# Editing a minibinder against CutA1

The target was the bacterial divalent ion tolerance protein CutA1.

Target sequence: MHQIVLCNCPDESVAKMIAEKLITDQLAACVNILPKMTSVYRWQGKVACDEEVMLMIKSKQQLFSQLEQAIIKLHPYEVVEIIALNIQQGNELYLNWITDSVKNN

Starting binder sequence: GPLTPAEQDRIIAELERLVAAGEDLEGVARLYDRYMEAFRRDYGNGVRDEHARRYWLRLAELYIEADNRIKAAAAQ

Backbone model:
Amino acid sequence: MHQIVLCNCPDESVAKMIAEKLITDQLAACVNILPKMTSVYRWQGKVACDEEVMLMIKSKQQLFSQLEQAIIKLHPYEVVEIIALNIQQGNELYLNWITDSVKNN
Amino acid sequence: GPLTPAEQDRIIAELERLVAAGEDLEGVARLYDRYMEAFRRDYGNGVRDEHARRYWLRLAELYIEADNRIKAAAAQ
Repeated sequence: MHQIVLCNCPDESVAKMIAEKLITDQLAACVNILPKMTSVYRWQGKVACDEEVMLMIKSKQQLFSQLEQAIIKLHPYEVVEIIALNIQQGNELYLNWITDSVKNN
Repeated sequence: GPLTPAEQDRIIAELERLVAAGEDLEGVARLYDRYMEAFRRDYGNGVRDEHARRYWLRLAELYIEADNRIKAAAAQ
């Protein structure tokens, strides 16, 4: 099962460093670093508003645990925002490329 | 509590020397784990101090260099 993993980073430096390590370790086939965004959430009973950078990570379900641990290892936050979405369908050549670009389980 | 800027600089200098020497890259990885765990505890999800942000970034860069070299050596 191919997956998109979304991860929020505090800035582009964090995002780039994590993205490059995931590619180097073959835990992801591709990582998009999205433009800076505003995050709005509740923290300690108050509404908080921060600027963040999102990683869009293309990988496979079997690598999720290793991919999550690699992100947590490098991420500066105690609680890291990481979620996975299964890719329901996609271009077959592209999906095969994802499989071929990542390490085996 | 949080490390002072001087303490952060000293830690980075120590890790830079270890990475440059290359004799105990596993040690660099273990020190990274310890320093990063303390960092997360002290700053949580809110790093606002610019020196602390640079400290974290440099810690992570040194860890990545050490880990990449460990993995490359294992592949030979």

Every structure and outcome described here came from computation, and none was measured at the bench.

## 1. R53K+A60M+D67Y

In the binder's third helix, Arg53 formed a salt bridge with target Asp11, Ala60 touched target Met17, and Asp67 paired with target Lys21. The predicted effect was negative, so the starting design stayed. Met60 reached target Val14 and Leu74 as well as Met17, but both salt bridges disappeared. The lost charge pairing may have outweighed the extra hydrophobic contact.

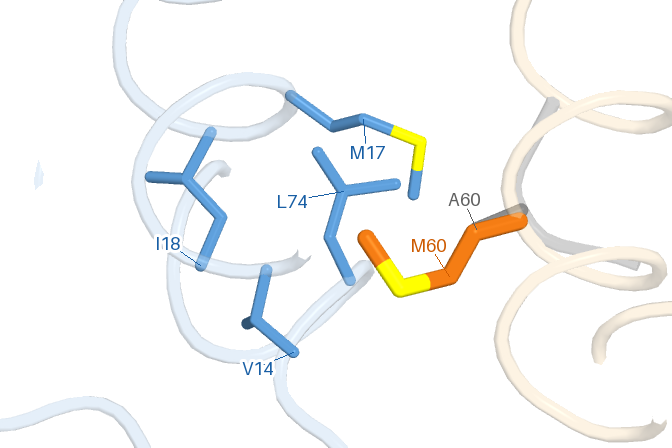
A60M beside target Val14, Met17 and Leu74, with the old side chain gray, the new one orange and target residues blue. In every panel, a dashed line is a polar contact in that particular model; only those that persist from model to model count as bonds in the text.

## 2. N45P

Asn45, in a binder loop, lay against target Tyr77 and hydrogen-bonded to the backbone of Glu78 and Val79. Proline was predicted to be harmless, but offered no advantage and was not kept. Its ring settled among target Tyr41, Trp43 and Tyr77, perhaps making up for the hydrogen bonds with nonpolar contact.

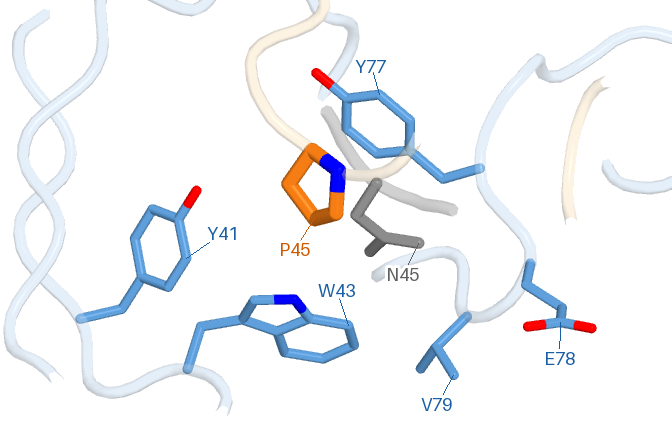
N45P among target Tyr41, Trp43, Tyr77, Glu78 and Val79.

## 3. I64Q

Binder Ile64 rested against target Met17, Lys21 and Leu74. This edit was predicted to be harmful. Glutamine retained only Leu74, probably because a polar amide suited this largely hydrophobic patch less well than a branched hydrocarbon.

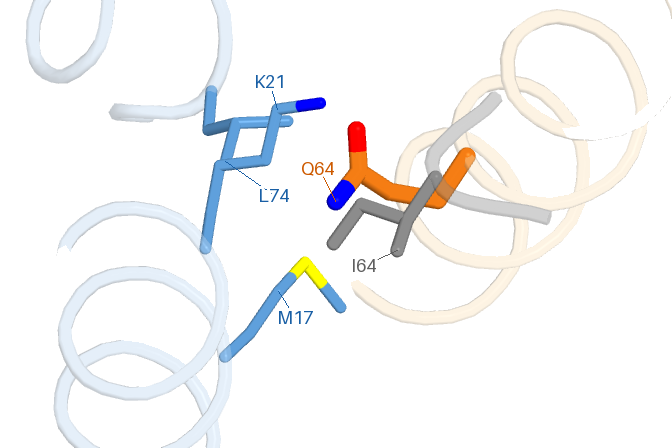
I64Q with target Met17, Lys21 and Leu74.

## 4. R40Y+G44I+N68D

From the binder's second helix, Arg40 hydrogen-bonded to the target backbone at Ile72, Lys73 and His75 and lay along Pro76 to Glu78. Binder Gly44 grazed that stretch, while binder Asn68 hydrogen-bonded to target Lys21. The predicted effect was strongly negative. The mutant could not be placed reliably on the target, leaving no contacts to interpret. Lost backbone bonds or crowding at position 44 were both plausible causes.

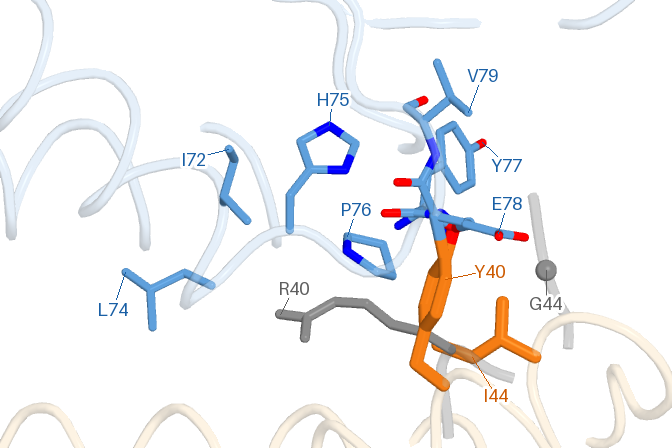
R40Y+G44I with target Ile72 and Leu74 through Val79.

## 5. Y32K+D33A+L57R

Binder Tyr32 and Asp33 both held target Lys73, the first through packing and a bond to its backbone, the second through a salt bridge. Binder Leu57 touched target Ser13 and Met17. Together the edits were predicted to be very harmful. Arg57 kept the leucine's partners, but Lys32 and Ala33 made no lasting contact. Removing an acid and adding a positive charge near the target's lysine likely contributed.

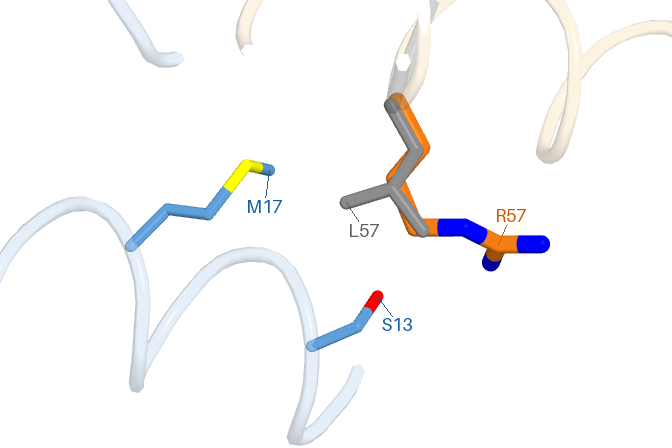
L57R beside target Ser13 and Met17.

## 6. Y63Q

Tyr63, on the binder's third helix, leaned on target Lys73 and Leu74. Replacing it had a strongly negative predicted effect. Gln63 touched only Lys73, and other contacts along the helix, with target Asp11 and Lys21, fell away. The broad aromatic ring may have helped seat the whole helix.

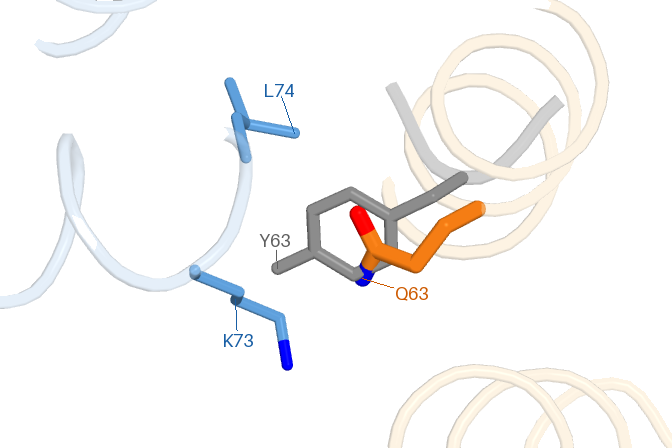
Y63Q next to target Lys73 and Leu74.

## 7. R40W+R53K+N68Y

Binder Arg40 gripped the target backbone around Lys73, while binder Arg53 and Asn68 engaged target Asp11 and Lys21, respectively. The mutant was predicted to be harmful, leaving the starting sequence as the best design so far. Trp40 hydrogen-bonded to the backbone of target His75 and Pro76, but Lys53 scarcely reached Asp11 and Tyr68 found no stable partner. Those polar losses could explain the decline, although no edit was isolated.

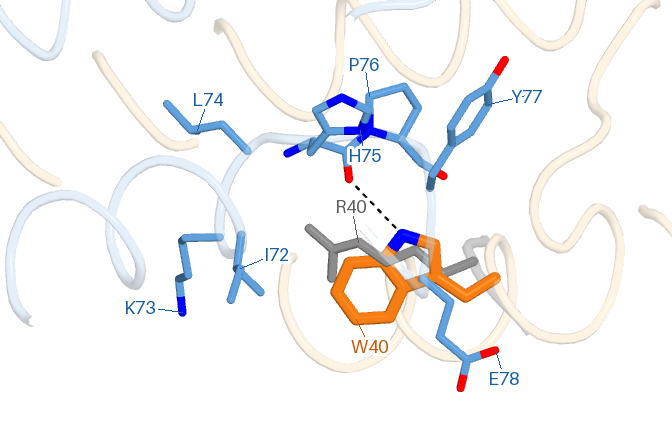
R40W along target Ile72 through Glu78.

## 8. Y32V+G46R+R48K

Binder Tyr32 contacted target Lys73. In the binder's loop, Gly46 only brushed target Tyr77, and Arg48 had no consistent partner. The predicted effect was strongly positive, and all three edits were carried forward.

Arg46 and Lys48 both formed salt bridges with target Asp50, while Val32 let go of Lys73. Binder Phe39 gained target Pro76, and binder Trp56 exchanged target Val14 for Leu74 and His75. The gain could have come from the new charge pairing, the altered packing or both.

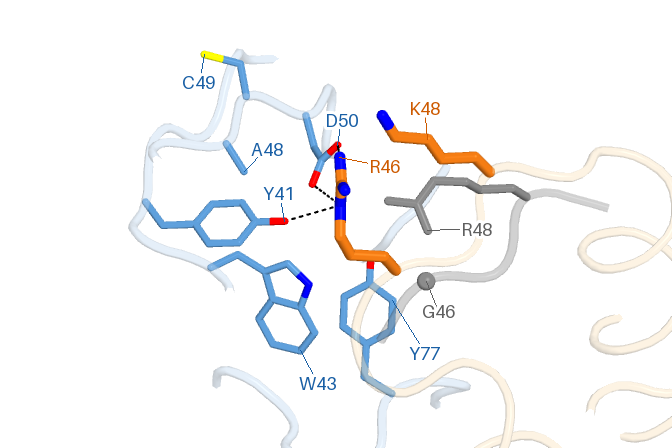
G46R+R48K near target Tyr41, Trp43, Asp50 and Tyr77.

## 9. W56L

In the best design so far, Trp56 hydrogen-bonded to the backbone of target Leu74 and covered Leu74, His75 and Pro76. Leucine was predicted to be very harmful. It kept only Pro76, and the backbone bond between binder Gly44 and target Glu78 was also lost. This site seemed to prefer a flat ring able to donate a hydrogen bond.

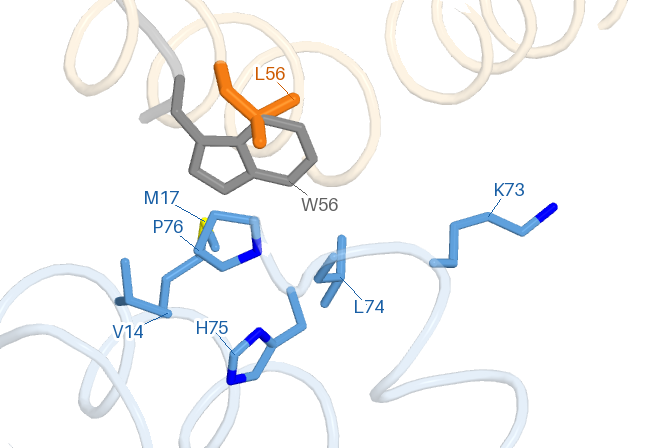
W56L facing target Leu74, His75 and Pro76.

## 10. R46Y

The binder's loop residue Arg46 paired with target Asp50. The predicted effect of tyrosine was neutral, and arginine stayed. Tyr46 merely skimmed target Tyr77, so the Arg46 salt bridge appeared dispensable, perhaps because binder Lys48 still engaged the same aspartate.

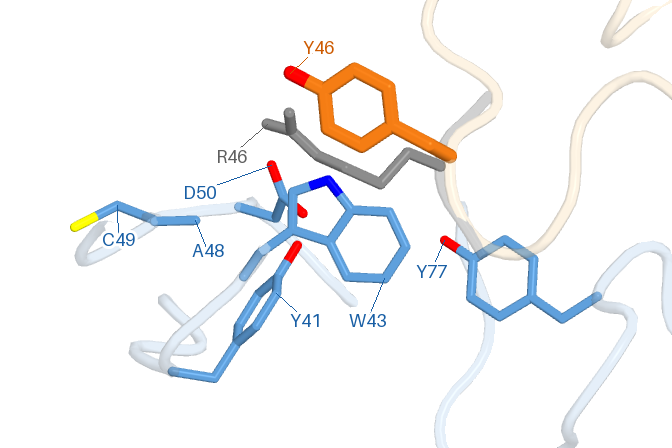
R46Y near target Tyr41, Asp50 and Tyr77.

## 11. N45P+W56F+L57R

Binder Asn45 bonded to the target backbone at Glu78 and Val79, as binder Trp56 did at Leu74. Binder Leu57 sat against target Ser13 and Met17. This combination had a strongly negative predicted effect and was dropped.

Phe56 preserved the ring packing, and Arg57 added a salt bridge to target Asp11 and a hydrogen bond to Ser13. However, the bonds from binder positions 44, 45 and 56 to the target backbone all vanished, which probably mattered more. Proline alone had been tolerated, though in an earlier design.

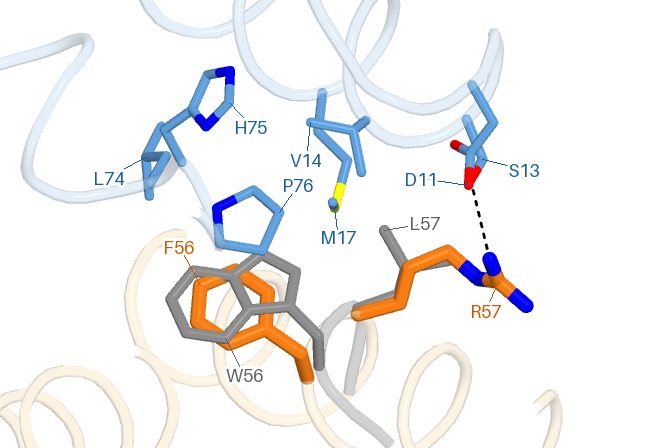
W56F+L57R with target Asp11, Ser13, Met17 and Leu74 through Pro76.

## 12. W56H

The indole of binder Trp56 lay over target Leu74 to Pro76, hydrogen-bonding to the Leu74 backbone. Histidine was predicted to be helpful, and this mutant became the best design so far. His56 kept that bond and the contacts with His75 and Pro76, while binder Ile64 and Asp67 re-engaged target Lys21. A smaller ring that still carried a donor may have let the helix settle more favorably.

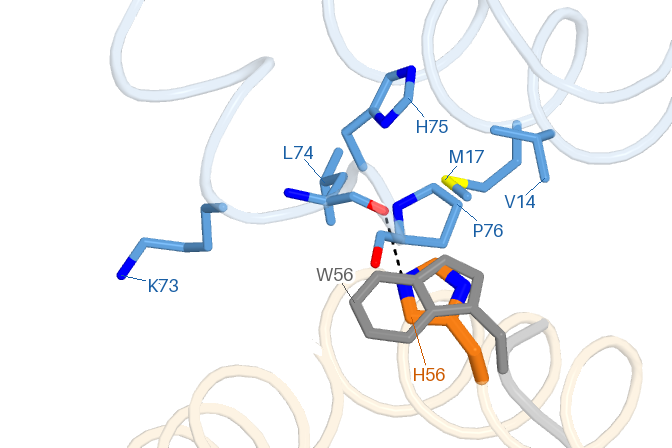
W56H facing target Leu74, His75 and Pro76.

## 13. M36E

Met36, in the binder's second helix, made only glancing contact with target Lys73. Glutamate here was predicted to be very harmful. It remained marginal to target Lys73 and Leu74, while binder Arg40 switched a backbone bond from target Lys73 to His75. These small shifts did not explain so large an effect; the cost of partly burying a charge was one possibility.

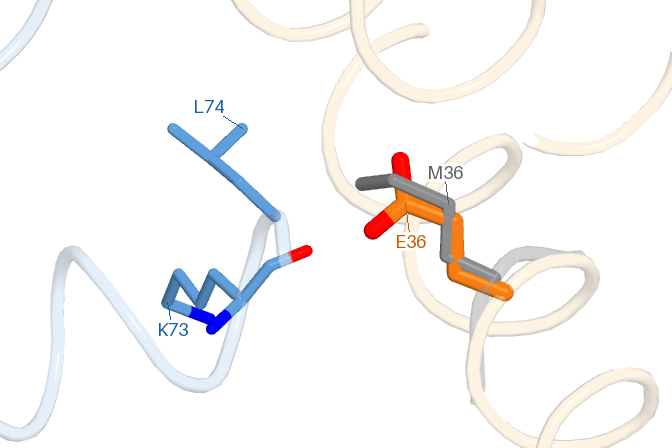
M36E beside target Lys73 and Leu74.

## 14. R46I+H56W+K71I

In the best design so far, Arg46 reached target Tyr41, Asp50, Glu52 and Tyr77, and binder His56 bonded to the target's Leu74 backbone. Binder Lys71 touched target Asp25, close to the like charge of Lys21. The predicted effect was negative. Both isoleucines were largely disengaged, and although Trp56 kept the backbone bond, binder Ile64 and Asp67 lost target Lys21. That reversed the contacts gained with histidine, suggesting that the larger ring was partly responsible.

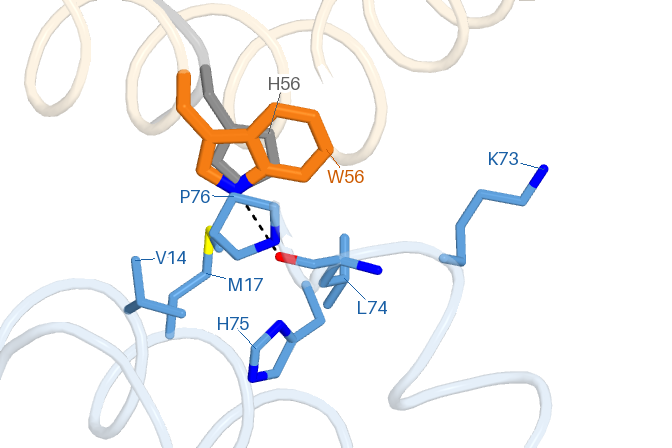
H56W with target Leu74, His75 and Pro76.

## 15. F39D+R40L+R53K

Binder Phe39 rested on target Pro76, its neighbor Arg40 bonded to the target backbone at Ile72 and Lys73, and binder Arg53 paired with target Asp11. Changing all three was predicted to be very harmful. Asp39 and Lys53 had no persistent partners, Leu40 touched only target Tyr77, and the binder's loop lost contacts with target Asp50, Glu78 and Val79. Giving up packing and hydrogen bonds together likely loosened this region.

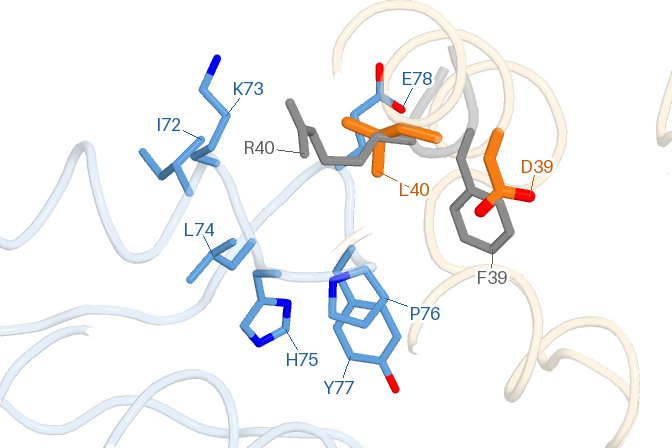
F39D+R40L along target Ile72 through Glu78.

## 16. R40Q

Besides bonding to the target backbone, binder Arg40 lay against target Lys73 and Pro76 to Glu78. The edit was predicted to be harmless, though it was not adopted. Gln40 hydrogen-bonded to the backbone of target Ile72 and His75 and touched Tyr77, suggesting that a flexible donor mattered more here than a positive charge.

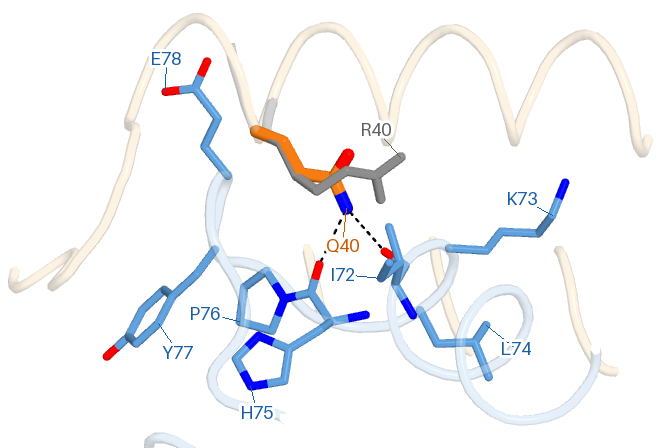
R40Q along target Ile72 through Glu78.

## The final design and what the target wanted

The overall best was mutant 12, carrying Y32V+G46R+R48K+W56H. Relative to the start, the predicted effect was strongly positive, and the interface was modelled with confidence.

Final binder sequence: GPLTPAEQDRIIAELERLVAAGEDLEGVARLVDRYMEAFRRDYGNRVKDEHARRYHLRLAELYIEADNRIKAAAAQ

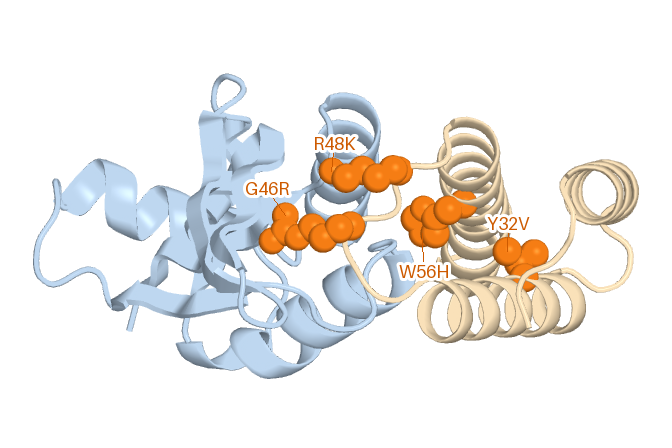
The final complex, with the target pale blue, the binder pale orange and side chains that differ from the start as orange spheres.

The predictions favored hydrogen bonds to the target backbone between Ile72 and Val79. On the binder, that meant a flexible donor at 40 (arginine or glutamine) and a ring with a donor at 56 (histidine ahead of tryptophan). Binder Gly44 and Asn45 bonded to the same stretch, although proline at 45 was tolerated in the starting design.

They also favored nonpolar packing from binder Tyr63 and Ile64 against target Met17, Lys73 and Leu74, accompanied by binder Phe39 and Leu57. Basic loop residues faced target Asp50, though binder Arg46 was replaceable, and binder Arg53 reached target Asp11 where lysine fell short.

The clearest things to avoid in the binder were leucine at 56, glutamine at 63 or 64, and glutamate at 36, each predicted to be harmful alone. Aromatic or aliphatic replacements at 40 also fared poorly, but appeared only alongside other edits.